# A nanobody on the helices of a Sel1 repeat protein

The target was a Sel1 repeat family protein, or possibly one domain of it. Its binding site was largely helical, with aliphatic and aromatic side chains lying beside a group of charged ones.

Target sequence: MARFEINNAEHAGMGPQTITSDVFFQMGINHSIGRGVPADMVAAHMWFNLAAAQGNREAIRYRQEISQEMSASEIAEAQRHAREWLYRH

Starting nanobody: EVQLVESGGGLVQPGGSLRLSCAASGFDIDDVSLSWVRQAPGKGLEWIGRIFLHGVTNYNPSLKSLVTISRDNSKNTLYLQMNSLRAEDTATYYCARAFRPGSGSGSSKTIWGQGTTVTVSS

In silico complex, binder last:
Amino acid sequence: MARFEINNAEHAGMGPQTITSDVFFQMGINHSIGRGVPADMVAAHMWFNLAAAQGNREAIRYRQEISQEMSASEIAEAQRHAREWLYRH
Amino acid sequence: EVQLVESGGGLVQPGGSLRLSCAASGFDIDDVSLSWVRQAPGKGLEWIGRIFLHGVTNYNPSLKSLVTISRDNSKNTLYLQMNSLRAEDTATYYCARAFRPGSGSGSSKTIWGQGTTVTVSS
Repeated sequence: MARFEINNAEHAGMGPQTITSDVFFQMGINHSIGRGVPADMVAAHMWFNLAAAQGNREAIRYRQEISQEMSASEIAEAQRHAREWLYRH
Repeated sequence: EVQLVESGGGLVQPGGSLRLSCAASGFDIDDVSLSWVRQAPGKGLEWIGRIFLHGVTNYNPSLKSLVTISRDNSKNTLYLQMNSLRAEDTATYYCARAFRPGSGSGSSKTIWGQGTTVTVSS
């Protein structure tokens, strides 16, 4: 029984996960651990921001965890990068 | 109350293996990322690796062939398996939350266990 509407648009700005949000999420993971790219927490946070905006709930959780290791200026930079990305794409 | 308690340390001969445990209480280990960190006598902190939510792991490149991090969610326990131990692996081993690799000391947000001591000696 699907009593929880976790992936529905009815939950606090969360839509269903999309193929695009999964790609953003994987980019966040890859930058968190340096898989195929140098490890970069600012980039990881940026990609998790983009995934979360698409409704990826796991990206919200990962973003929260990596933020514990980041400075306020690093977080602000990641947020600016995510806004710039959205403007250009 | 949030606590991390390490165990499984002791004396081991060179070439031996050892599995350390970190029992967590006050939270679900599957909901957070946790690290293993060690400190050899008279040395600074060395980050060993971490496990993120859902089992994604990340290791110090210098140590990745020697260690494995795992967890058992039913026991709320994090593990560090160490193989081919040498004298240089003698250290106090900690599990930690919110420890940034390379930070040298953690931060005000870092939650530490009390540590378990491993001595590798003939």

Residues are numbered sequentially along each chain, not by an antibody scheme. Every structure and effect on binding described here was computed, and is a plausible estimate rather than a measurement.

In the starting model, the binder's CDR2 loop lay against target Ile33 and Tyr62, while binder Asp31, Arg50 and Arg97 formed salt bridges with target Arg61, Glu69 and Glu65, respectively. Each mutant was made from, and compared with, the best design so far, called the current lead.

## The rim of CDR1 and the middle of CDR2

Asp28Thr left the binder's predicted affinity about the same. Neither the aspartate nor the threonine at this CDR1 position made a lasting contact with the target, which probably explains why removing the charge mattered so little. The starting design remained the current lead.

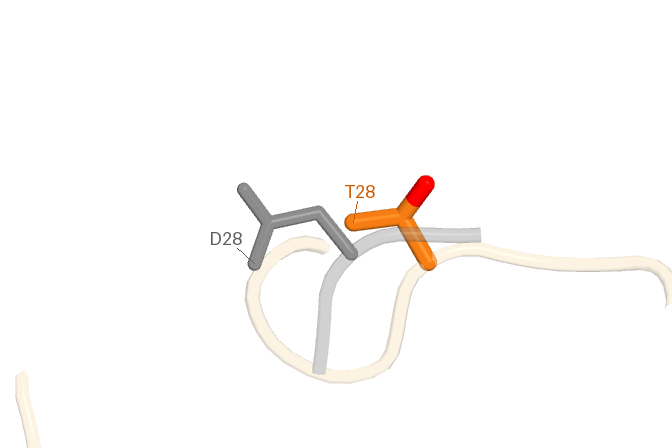
Asp28Thr, with no target residue near enough to draw; close-ups show the old side chain in gray, the new one in orange and target residues in blue. The close-ups each come from a single predicted structure, whose polar contacts are dashed; the text goes by what most predictions agree on, which may be fewer bonds.

Leu53Ile made predicted binding far weaker. In CDR2, the leucine had rested against target Arg61, Tyr62 and Glu65, with its backbone hydrogen-bonded to Tyr62. The mutant could not be placed reliably on the target. Isoleucine is the same size as leucine but branches nearer the backbone, so the penalty probably reflected shape.

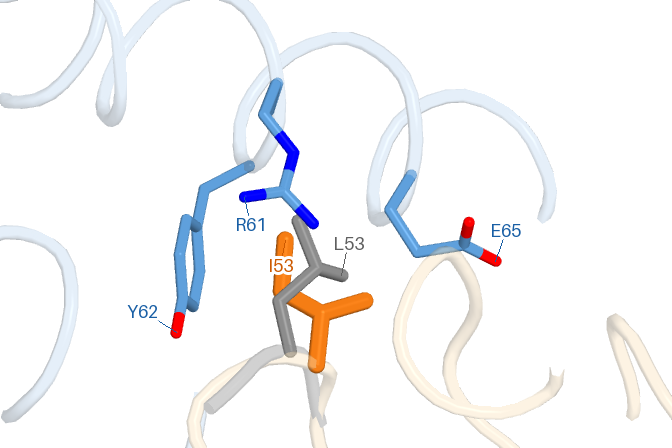
Leu53Ile beside target Arg61, Tyr62 and Glu65.

## CDR3 and the acidic patch

In modelled binding, the Arg100Gly mutant was impaired. The CDR3 arginine had lain against target Glu69, hydrogen-bonded to its backbone and formed a salt bridge with target Glu74. No dependable pose emerged with glycine, which has no side chain to supply those contacts and may also have loosened the loop.

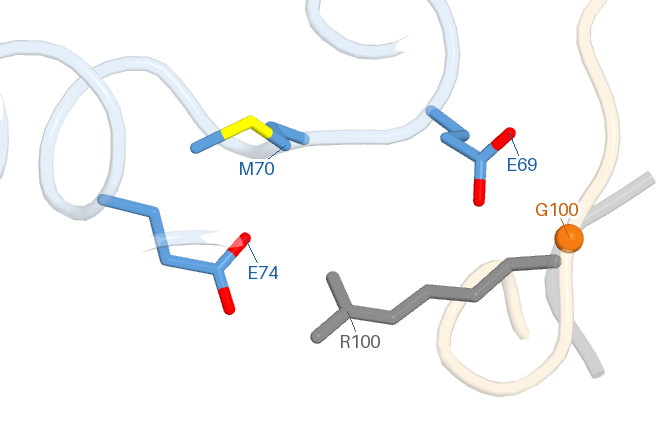
Arg100Gly with target Glu69, Met70 and Glu74.

Relative to the current lead, Ala98Lys + Arg100Leu greatly weakened the predicted association. Binder Ala98 had only grazed target Gln68 and Glu69, and a long lysine may not have fitted there. Leucine, meanwhile, could not reproduce the polar contacts of binder Arg100. The mutant's placement was uncertain, and the loss could not be assigned to either swap alone.

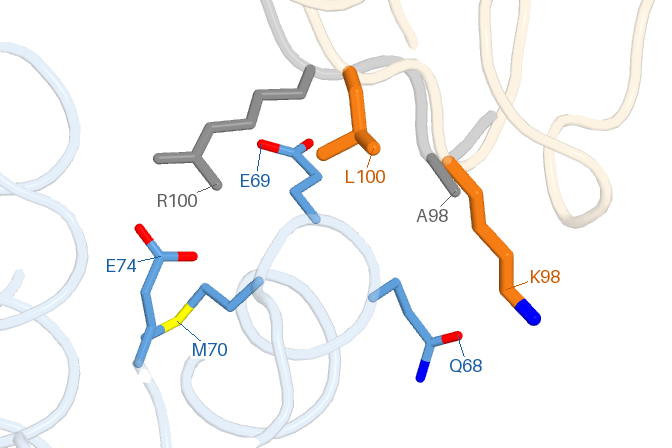
Ala98Lys + Arg100Leu, overlaid on the earlier design's pose, near target Gln68, Glu69, Met70 and Glu74.

## CDR1 against the helix

The Ser33Ile mutant was predicted to bind more strongly than the current lead, and replaced it. The serine's backbone hydrogen bond to target Glu65 survived, and the isoleucine added packing against target Glu65 and Ile66. Covering this nonpolar surface was a likely source of the gain. CDR2 also adjusted: binder Phe52 met target Ser32, while binder His54 settled against target Tyr62 and took over the backbone hydrogen bond from binder Leu53.

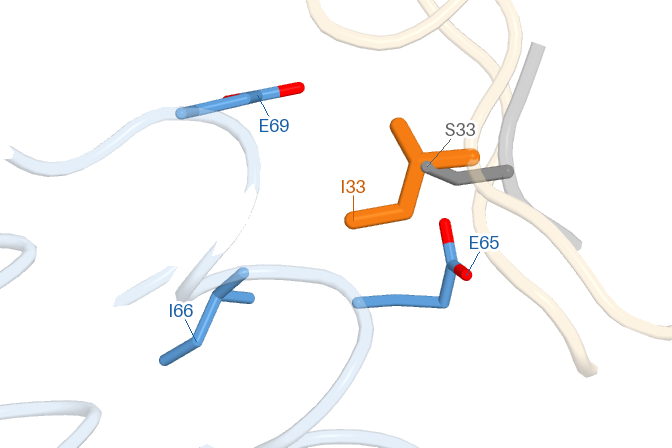
Ser33Ile facing target Glu65, Ile66 and Glu69.

## The glycine- and serine-rich stretch of CDR3

Gly102Tyr + Ser107Thr raised the predicted affinity, and both swaps were carried forward. Binder Gly102 had made no persistent contact, whereas the tyrosine hydrogen-bonded to the backbone of target Ser32 and lay against target Ala39 and Met41. A ring tipped with a hydroxyl suits such a mixture of nonpolar side chains and exposed backbone. Position 107 stayed unengaged, so the contacts pointed toward the tyrosine, although this mutant did not separate the two swaps.

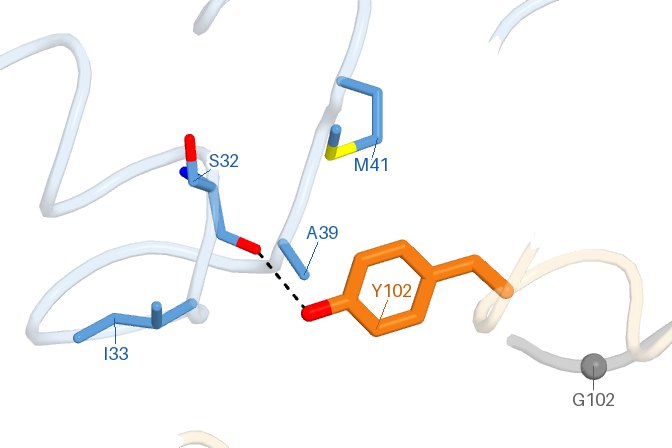
Gly102Tyr with target Ser32, Ile33, Ala39 and Met41.

## CDR2 around target Tyr62 and Ile33

His54Ile made computed binding much weaker. The binder's histidine had leaned on target Tyr62 and formed a backbone hydrogen bond to it, while the mutant had no trustworthy pose. A branched aliphatic group was perhaps a poor substitute for a flat, polar ring beside the tyrosine.

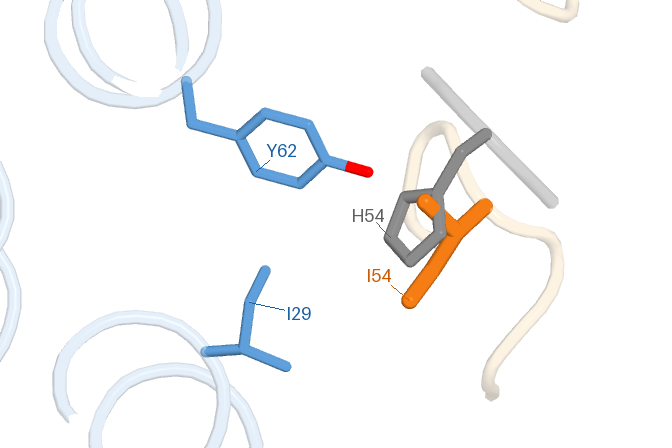
His54Ile near target Ile29 and Tyr62.

In predicted binding, the Val56Leu mutant was improved, and it became the current lead. The valine had only brushed target Ile33 and Arg35, but leucine packed against target Ile29 and Ile33. Its extra carbon apparently provided the reach needed to cover this hydrophobic patch.

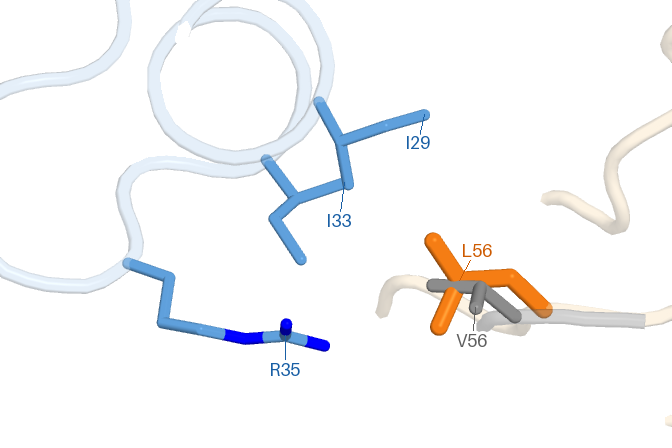
Val56Leu with target Ile29, Ile33 and Arg35.

Relative to this new lead, His54Ile sharply weakened the modelled association. The histidine now hydrogen-bonded to target Tyr62 through its side chain as well as packing against it. Isoleucine kept the packing but could bond only through its backbone, which suggested that the polar ring offered something nonpolar contact could not replace.

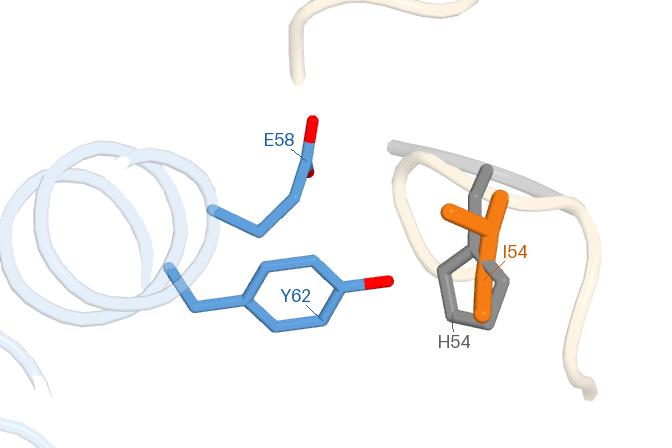
His54Ile beside target Glu58 and Tyr62.

The Ile29Val + His54Ile mutant was expected to bind far more weakly than the current lead. Binder position 29, in CDR1, had no stable contact before or after. Binder Ile54 touched target Tyr62 without a hydrogen bond. Elsewhere, binder Leu56 lost its packing with target Ile33, and binder Lys109 lost a hydrogen bond to the backbone of target Ser67. Since His54Ile alone had been so costly, the effect of Ile29Val remained unclear.

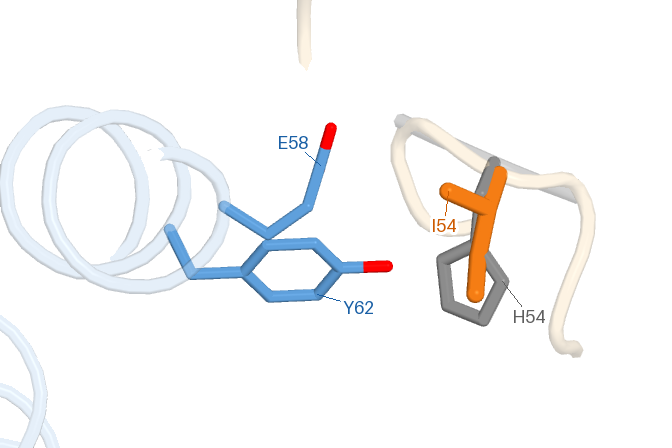
The His54Ile swap of this double mutant, with target Glu58 and Tyr62.

Phe52Ile lowered the predicted affinity greatly. The binder's phenylalanine had spanned target Ser32, Ile33 and Tyr62, linking two helical segments of the site. No convincing arrangement was found for the mutant, and the smaller, nonaromatic side chain presumably could not fill the same space.

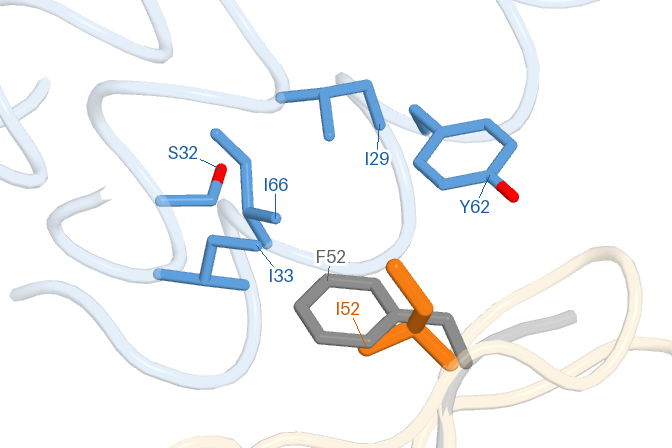
Phe52Ile, overlaid on the earlier design's pose, among target Ile29, Ser32, Ile33, Tyr62 and Ile66.

His54Ile + Gly106Pro made predicted binding weaker. Binder Ile54 held target Tyr62 only by a backbone hydrogen bond, without the histidine's packing, and position 106 made no regular contact as glycine or proline. Within CDR3, Thr107 replaced Arg100 in packing against target Glu69, and Lys109 lost its bond to target Ser67. The penalty was milder than for His54Ile alone, but the contacts did not clearly show why.

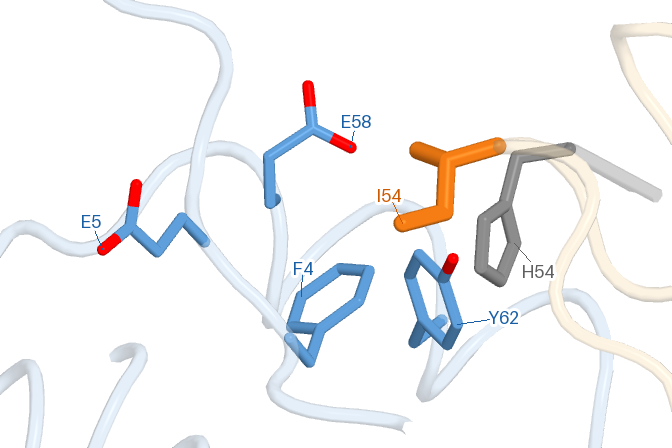
His54Ile with target Phe4, Glu5, Glu58 and Tyr62.

## The middle and base of CDR3

In computed binding, the Tyr102Leu mutant was severely impaired. The tyrosine had bonded to the backbone of target Ser32 while covering target Ala39 and Met41; with leucine, the binder's position was unresolved. Hydrophobicity alone seemed insufficient, although the roles of the hydroxyl, the ring and the longer reach could not be told apart.

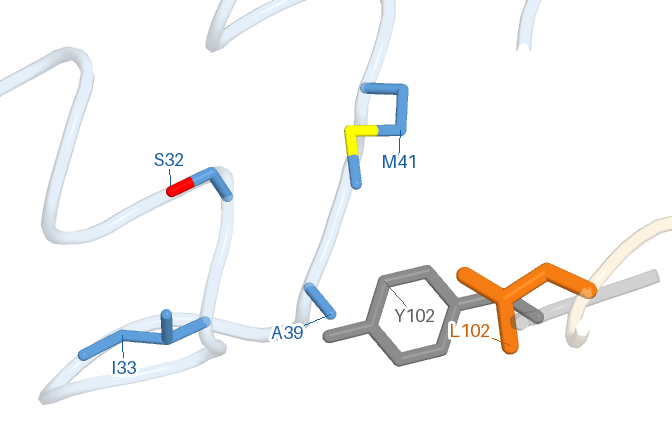
Tyr102Leu near target Ser32, Ile33, Ala39 and Met41.

Compared with the current lead, Arg97Gln greatly weakened the predicted association. The arginine, at the base of CDR3, had formed a salt bridge with target Glu65, and the mutant gave no reliable complex. Glutamine can donate hydrogen bonds but is shorter and neutral, so loss of the charge pair was the likely cause.

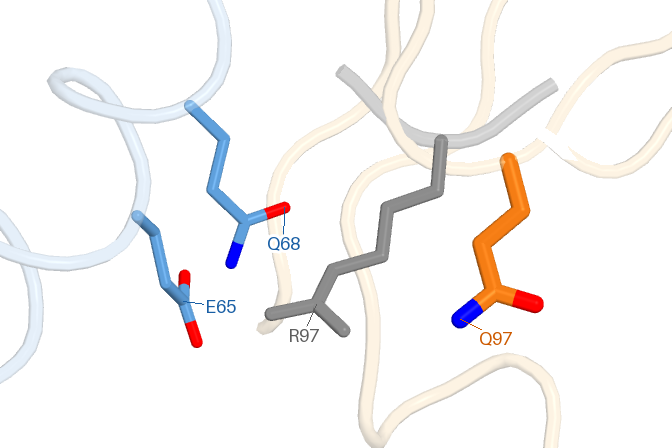
Arg97Gln with target Glu65 and Gln68.

## The rings of CDR2

The Phe52Leu + His54Ile mutant was modelled as binding far more weakly than the current lead. Binder Leu52 still met target Ile33 and Tyr62 but no longer reached Ser32. Binder Ile54 lay against target Tyr62, with a backbone hydrogen bond in place of the side-chain one. Binder Leu53 regained its backbone bond to that tyrosine, while binder Lys109 lost its bond to target Ser67. With His54Ile present, Phe52Leu could not be judged separately.

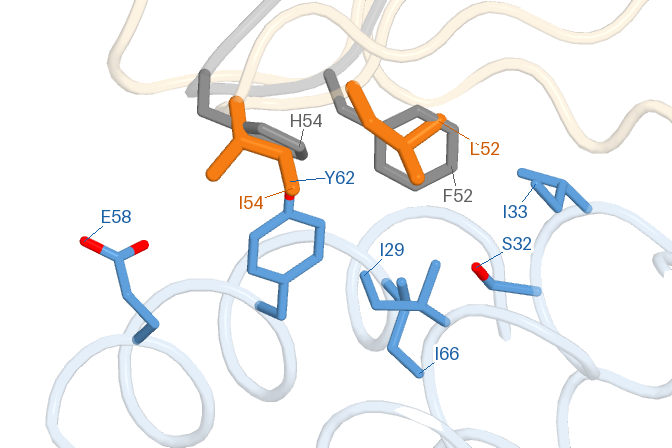
Phe52Leu + His54Ile among target Ile29, Ser32, Ile33, Glu58, Tyr62 and Ile66.

His54Phe made predicted binding far weaker. Phenylalanine preserved a flat ring but lacked the nitrogens that let histidine hydrogen-bond to target Tyr62, and the mutant could not be positioned with confidence. Together with the isoleucine mutants, this suggested that the position depended on histidine's polarity, its compact shape, or both.

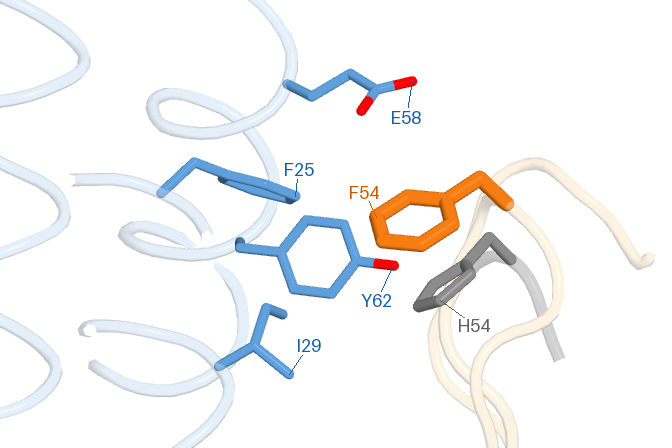
His54Phe with target Phe25, Ile29, Glu58 and Tyr62.

## The whole interface

The best design carried Ser33Ile + Val56Leu + Gly102Tyr + Ser107Thr. It was predicted to bind far better than the starting nanobody, and its interface was modelled with confidence.

Final nanobody: EVQLVESGGGLVQPGGSLRLSCAASGFDIDDVILSWVRQAPGKGLEWIGRIFLHGLTNYNPSLKSLVTISRDNSKNTLYLQMNSLRAEDTATYYCARAFRPYSGSGTSKTIWGQGTTVTVSS

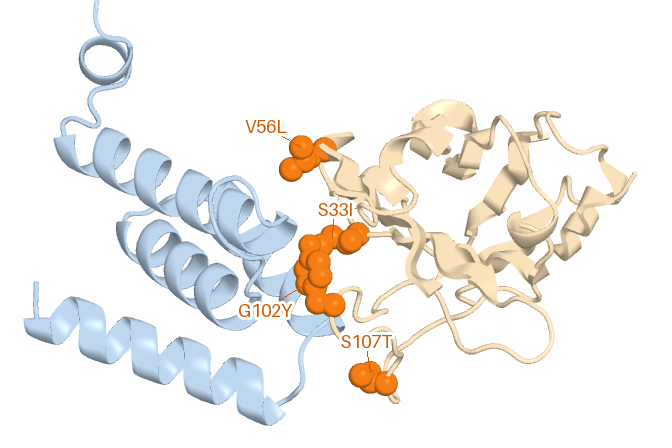
The final complex, with the target in pale blue, the binder in pale orange and the side chains that differ from the start as orange spheres.

The predictions favored aliphatic side chains large enough to reach the target's helices: isoleucine at binder position 33 against target Glu65 and Ile66, and leucine at 56 against target Ile29 and Ile33. Around target Tyr62, they favored the binder's original Phe52, Leu53 and His54, which supplied a broad ring, a side chain branched away from the backbone and a small polar ring. In CDR3, they preferred tyrosine at 102 for combined packing and hydrogen bonding, and arginines at 97 and 100 facing target Glu65 and Glu69. The salt bridges of binder Asp31 and Arg50 persisted but were never tested.

The swaps to avoid, by these predictions, were isoleucine at binder positions 52, 53 or 54, phenylalanine at 54, leucine at 102, and removal of either CDR3 arginine. Added nonpolar bulk was favored where a small residue had left target surface uncovered, and disfavored where it replaced a polar side chain already engaged with the target.